# Mutating a minibinder against a Methanosarcinales mobile element protein

A tryptophan on one of the target's helices offers both a broad ring for nonpolar contact and an NH for hydrogen bonding. It belongs to a mobile element protein from Methanosarcinales, and the sequence here may be one domain of it. All structures and changes in binding are computed, not measured.

Target sequence: MLNLIEYMESQIKEVETRILAAWETLKDKHYLQTIPRISDLMAAMIWAELGDVENFQHPDQIVAFAGYDPKVKKSGNKEVISGPNKRGSRLLRWVLGRAVVQAKMHNPVIKQYFMKKISEGKHYNTALCAAAKKMIRIIWSVEKNKKPFQVPT

Starting binder: HRARREDDINQFLAGARFLLRVVRPDKPARRKLRAQFRAVRAAARDLDDPDLDEILDEIDDEFDEADAEDQ

That tryptophan is the target's Trp94. The 71-residue binder lays its first helix across the site, flanked by its second and third. Each round mutates the parent sequence, the best binder so far, which stays in place unless a variant improves on it.

## Round 1: D7L, R17D, V22F

This variant is predicted to bind the target far worse than the parent sequence. In the parent's first helix, Asp7 bonds to target Trp94 and Arg98, Arg17 pairs with target Glu49, and Val22 rests against target Trp47 and Ala48. The variant cannot be placed reliably. Losing two salt bridges and setting an acid near Glu49 are plausible causes.

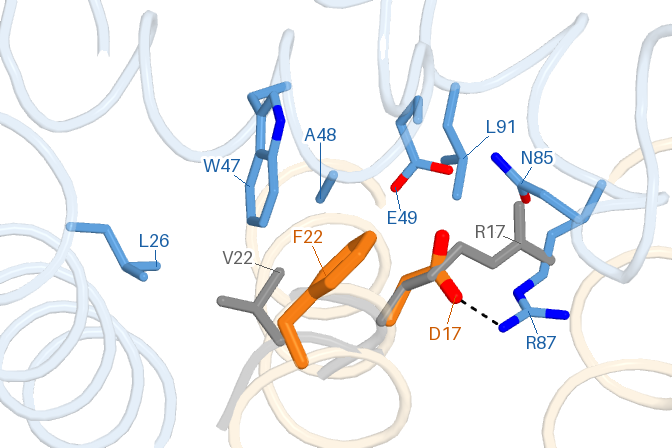
R17D and V22F near target Trp47, Ala48, Glu49 and Leu91, with old side chains gray, new ones orange and target residues blue. Here and below, any dashes link polar atoms that lie close in one sampled model; some don't hold up in repeat predictions, and the text doesn't count them.

## Round 2: Q11Y, V22F, Q36N

With these mutations, the modelled binder engages the target less readily. Tyr11 keeps the hydrogen bond to target Glu16 and reaches target Leu41 and Met45, while Phe22 meets the same partners as valine. In helix 2, Asn36 trades a hydrogen bond to target Glu14 for one to Tyr7. Binder Asp51 and Glu54 lose their salt bridges to target Arg90, though Asp49 gains one.

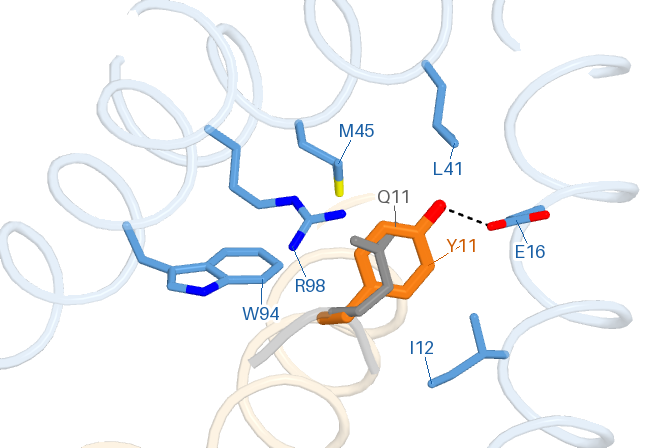
Q11Y among target Ile12, Glu16, Leu41, Met45 and Trp94.

## Round 3: R4E, D8E, N10G

The predicted binding call is a large loss. Glu4 forfeits arginine's salt bridge to target Glu9, and Glu8 keeps a negative charge beside that same acid. Gly10 leaves almost nothing against target Leu91 and Trp94, and glycine may also loosen helix 1. The hydrogen bonds from binder Asp7 and Gln11 disappear too.

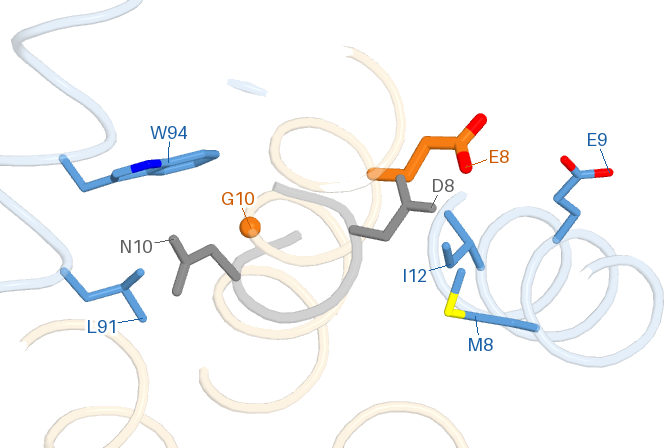
D8E and N10G near target Glu9, Ile12, Leu91 and Trp94.

## Round 4: R4Y, Q36N, E54K

This combination seems to hurt predicted binding. Tyr4 leans on target Ile5 in place of pairing with Glu9, and Asn36 again misses target Glu14. In helix 3, Lys54 cannot replace glutamate's salt bridge to target Arg90. The lost charge pairs may outweigh the new nonpolar contact.

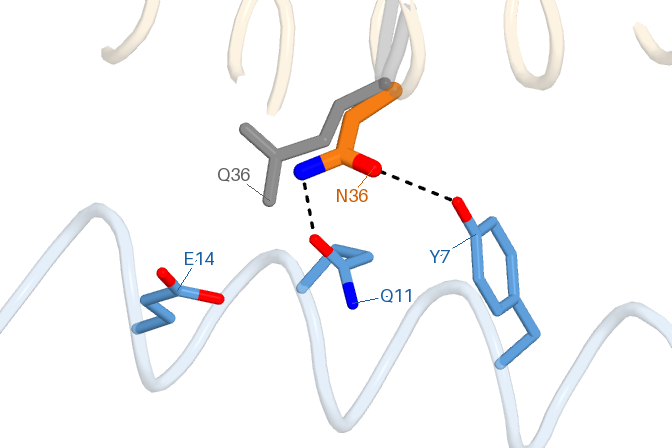
Q36N beside target Tyr7, Gln11 and Glu14.

## Round 5: N10D, A14Q, V40L

The variant is a much poorer predicted binder than the parent sequence. In the parent, Asn10 lies against target Leu91 and Trp94, Ala14 against target Met45, and Val40 against target Met8. No trustworthy complex emerges for the variant. Charge and extra bulk may fit these nonpolar surfaces badly, but no mutation can be singled out.

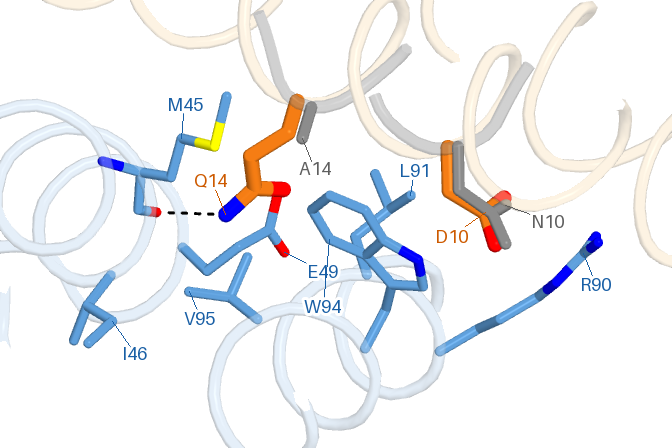
A14Q and N10D near target Met45, Leu91 and Trp94.

## Round 6: I9V, L33Y, Q36N

The binder is now expected to bind less readily. Val9 settles against target Met8, and Tyr33 in helix 2 hydrogen-bonds to target Arg18, both improving on glancing contacts. However, Asn36 bonds only to target Gln11, and the salt bridges from binder Asp7 to target Arg98 and binder Glu58 to target Arg87 vanish. Each Q36N variant loses the Glu14 bond, suggesting that asparagine is too short.

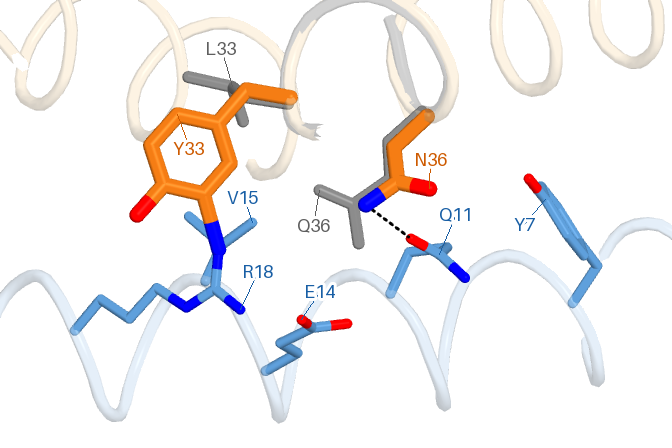
Q36N and L33Y near target Gln11, Glu14 and Arg18.

## Round 7: G15L

The computed call for G15L is a loss. Gly15 in helix 1 only grazes target Val15, Ile19 and Met45, whereas leucine contacts all three plus Glu16 and Leu41. Meanwhile binder Phe12, Phe18 and Val22 let go of target Gln11, Ala22 and Ala48, respectively. The likely reading is that glycine lets the helix sit close, and a bulky side chain displaces its neighbors.

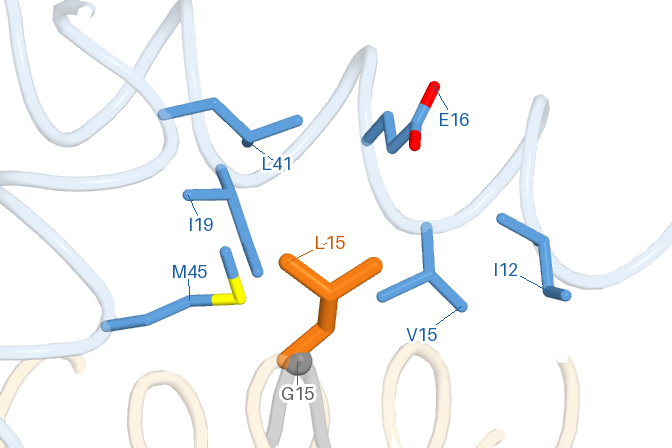
G15L among target Val15, Glu16, Ile19, Leu41 and Met45.

## Round 8: H1K, Q11H, K32P, L33E

These mutations appear to weaken modelled binding. Lys1, at the binder's tip, merely brushes target Ile5, and His11 preserves glutamine's contacts. Pro32 removes the salt bridge to target Glu14 and may distort helix 2, since proline lacks a backbone NH. Glu33 finds no stable partner.

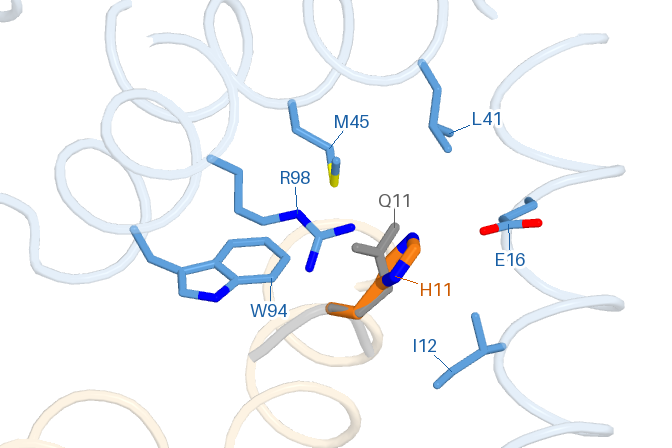
Q11H near target Ile12, Glu16 and Trp94.

## Round 9: D8L

The D8L variant is predicted to bind better than the parent sequence. Asp8 in helix 1 touches target Ile12 but holds its charge close to target Glu9. Leucine removes that repulsion and nestles among target Ile5, Met8, Glu9 and Ile12. Both effects probably help, outweighing the loss of binder Glu54's salt bridge to target Arg90. D8L is carried forward.

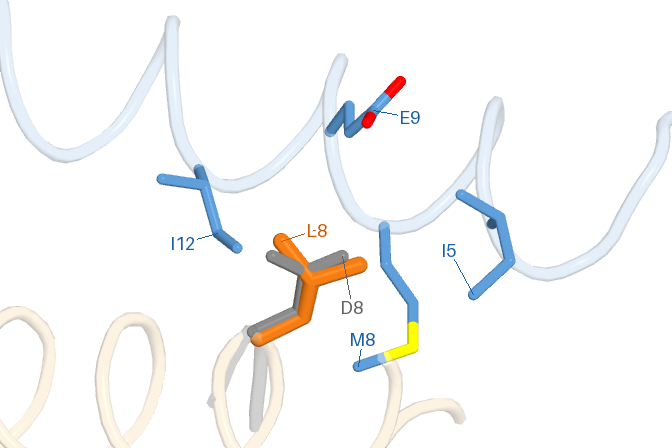
D8L among target Ile5, Met8, Glu9 and Ile12.

## Round 10: H1Q, I9A, N10L, A44T

The modelled binder now takes to the target more readily. Leu10 replaces asparagine against target Trp94, a reasonable match of hydrocarbon to aromatic ring. Gln1 skims target Ile5, Ala9 draws back from target Met8, and Thr44 in helix 2 just reaches that methionine. These modest shifts do not show which mutation helps, and all four join the parent sequence.

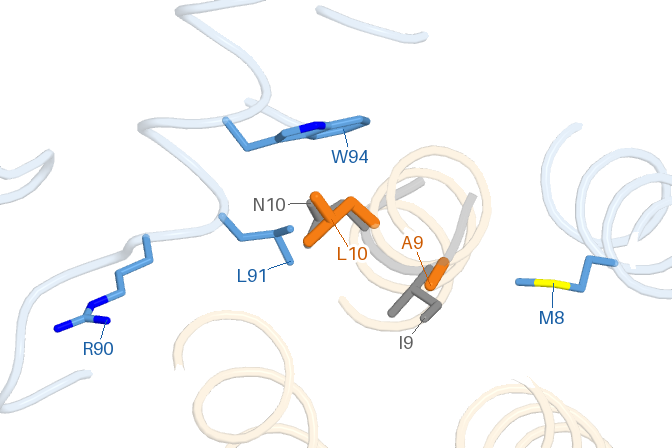
N10L and I9A near target Met8, Leu91 and Trp94.

## Round 11: F18W, V22L, E54Q

The prediction here is a steep loss. Trp18 keeps phenylalanine's contacts with target Ile19, Ala22, Trp23, Ala44 and Ala48, adding Leu26 and a hydrogen bond to the Ala44 backbone. Leu22 keeps valine's partners. Gln54 replaces salt bridges to target Arg87 and Arg90 with a hydrogen bond to Arg90. Lost charge or crowding may contribute, but the contacts hardly explain so large a drop.

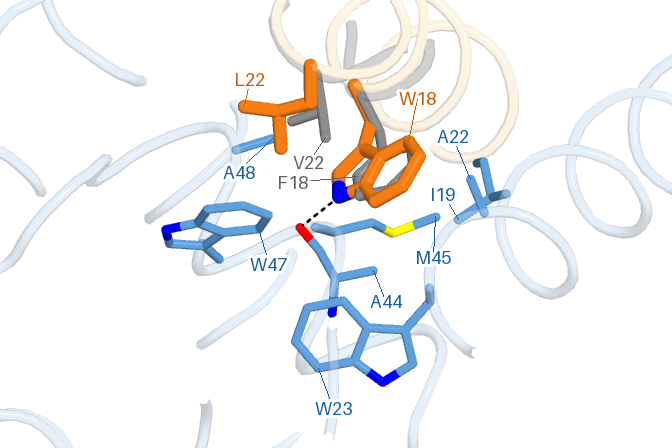
F18W and V22L near target Ile19, Trp23, Trp47 and Ala48.

## Round 12: L10V, R17M, E58K

This set looks harmful to predicted binding. Val10 still touches target Trp94. Met17 retains target Leu91 but gives up arginine's salt bridge to target Glu49, which Lys58 in helix 3 takes over. Arginine may be hard to replace because it offers both a nonpolar stem and a charged tip.

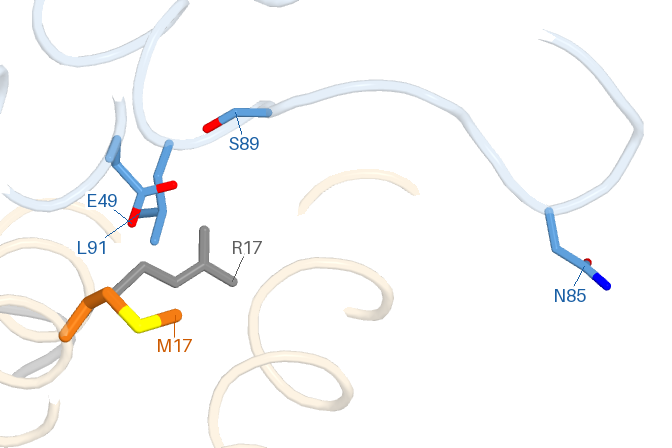
R17M near target Glu49 and Leu91.

## Round 13: L8M, A16M, K32H, I55F

The variant is expected to bind worse than the parent sequence. Met8 keeps leucine's partners, Met16 still only grazes target Val15, and Phe55 meets target Arg90 and Leu91 as isoleucine does. His32 drops the salt bridge to target Glu14. The larger side chains find no new partners, though the cause of the loss is unclear.

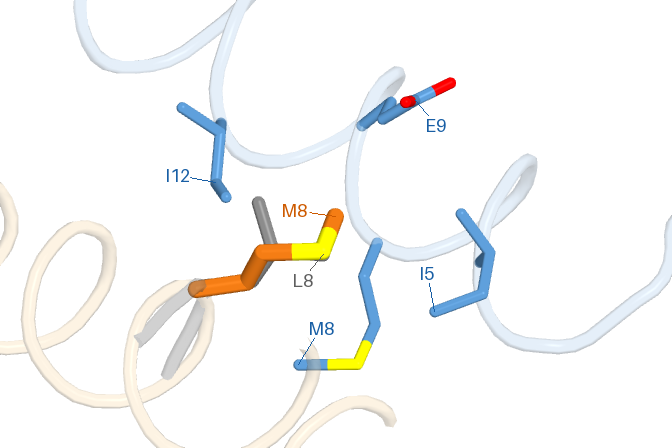
L8M among target Ile5, Met8, Glu9 and Ile12.

## Round 14: K32R, A39G, A42E

With these helix 2 mutations, the binder is predicted to bind more readily. Arg32 loses lysine's salt bridge to target Glu14, Gly39 has less contact with target Tyr7 than alanine, and Glu42 has no lasting partner. Binder Thr44 now rests on target Met8, while binder Ala43 leaves target Leu4. The helix may be reseating, but the contacts do not explain the gain. All three mutations are kept.

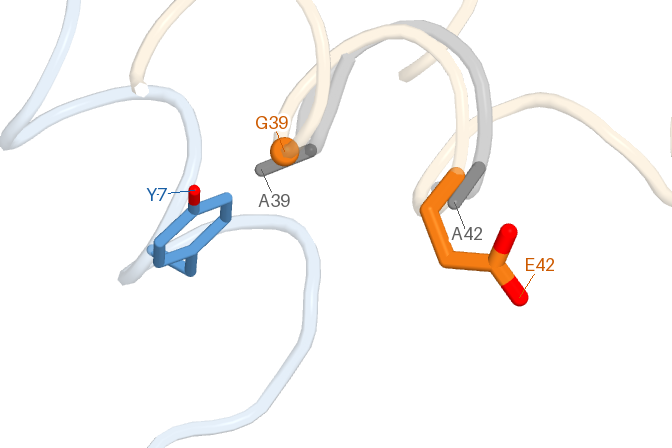
A39G and A42E, with target Tyr7.

## Round 15: L33E

The modelled call for L33E is a loss. Leu33 lightly touches target Val15 and Arg18, and glutamate forms a salt bridge with that arginine. Yet binder Leu19 loses target Ile19, and binder Gln36 fits less closely against target Gln11. Leucine may support the neighboring packing, which a charge pair does not make up for.

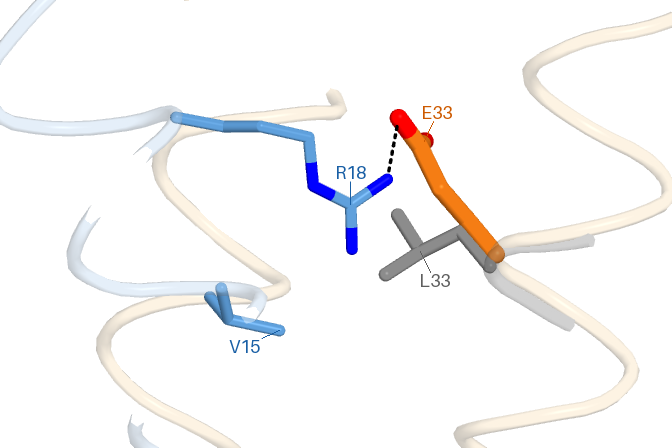
L33E beside target Val15 and Arg18.

## Round 16: D7E, L8I, L10I, L33A

These mutations seem to damage predicted binding severely. Glu7 keeps the salt bridge to target Arg98 but loses the hydrogen bond to Trp94. Ile8 loses target Ile5 and Ile12, Ile10 loses target Leu91, and Ala33 falls out of contact. Shape appears to matter, since isoleucine branches closer to the backbone and covers less of these surfaces than leucine.

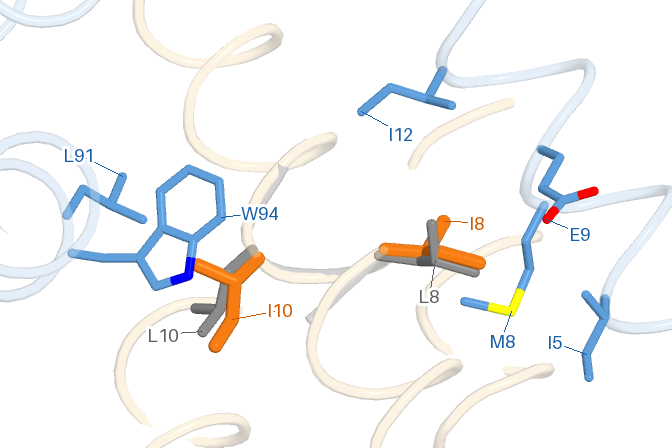
L8I and L10I near target Ile5, Ile12, Leu91 and Trp94.

## Round 17: E6V, R32K, G39A, T44A

This variant is a weaker predicted binder than the parent sequence. Position 6 makes no lasting contact as either residue. The three reversions restore Lys32's salt bridge to target Glu14 and Ala39's contact with target Tyr7, but remove position 44's contact with target Met8. Binder Arg4 and Arg5 also lose nonpolar contacts with target Leu4, Ile5 and Met8, which may matter more than the restored bridge.

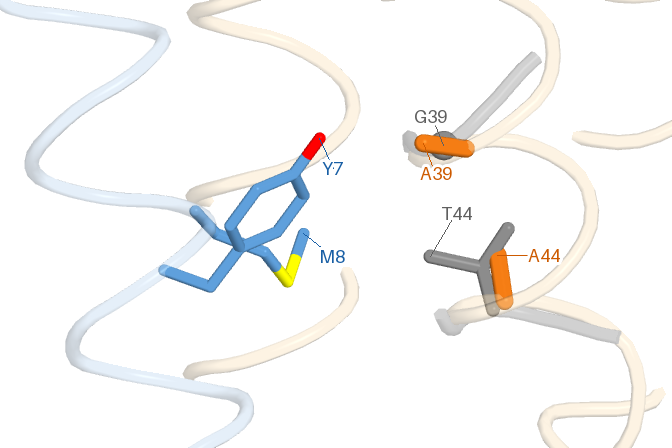
G39A and T44A near target Tyr7 and Met8.

## The resulting design

The best design comes from round 14 and carries H1Q, D8L, I9A, N10L, K32R, A39G, A42E and A44T. It is predicted to bind far better than the starting binder, with a confidently modelled interface.

Final binder: QRARREDLALQFLAGARFLLRVVRPDKPARRRLRAQFRGVREATRDLDDPDLDEILDEIDDEFDEADAEDQ

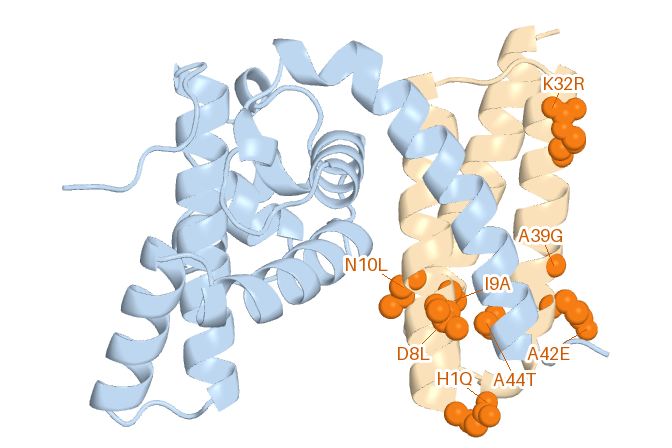
The whole final complex, with the target pale blue, the binder pale orange and side chains that differ from the start as orange spheres.

## What this target wants

The predictions favor a closely seated first helix with nonpolar side chains of the right shape. That means Leu8 against target Ile5, Met8 and Ile12, Leu10 against target Leu91 and Trp94, and Phe18, Leu19 and Val22 over the patch around target Ile19, Trp23 and Ala48. Binder Gly15 appears best left small.

The favored polar contacts link binder Arg4 to target Glu9, Asp7 to target Trp94 and Arg98, Gln11 to target Glu16, and Arg17 to target Glu49. On the flanks, binder Gln36 bonds to target Gln11 and Glu14, and binder Asp51 and Glu54 pair with target Arg90.

Single mutations argue against an acid at binder position 8 or 33 and against bulk at 15. Less certainly, combined mutations argue against enlarging 18 and 22, shortening Gln36, or using isoleucine at 8 and 10. An added contact does not ensure better predicted binding, especially when neighboring residues lose theirs.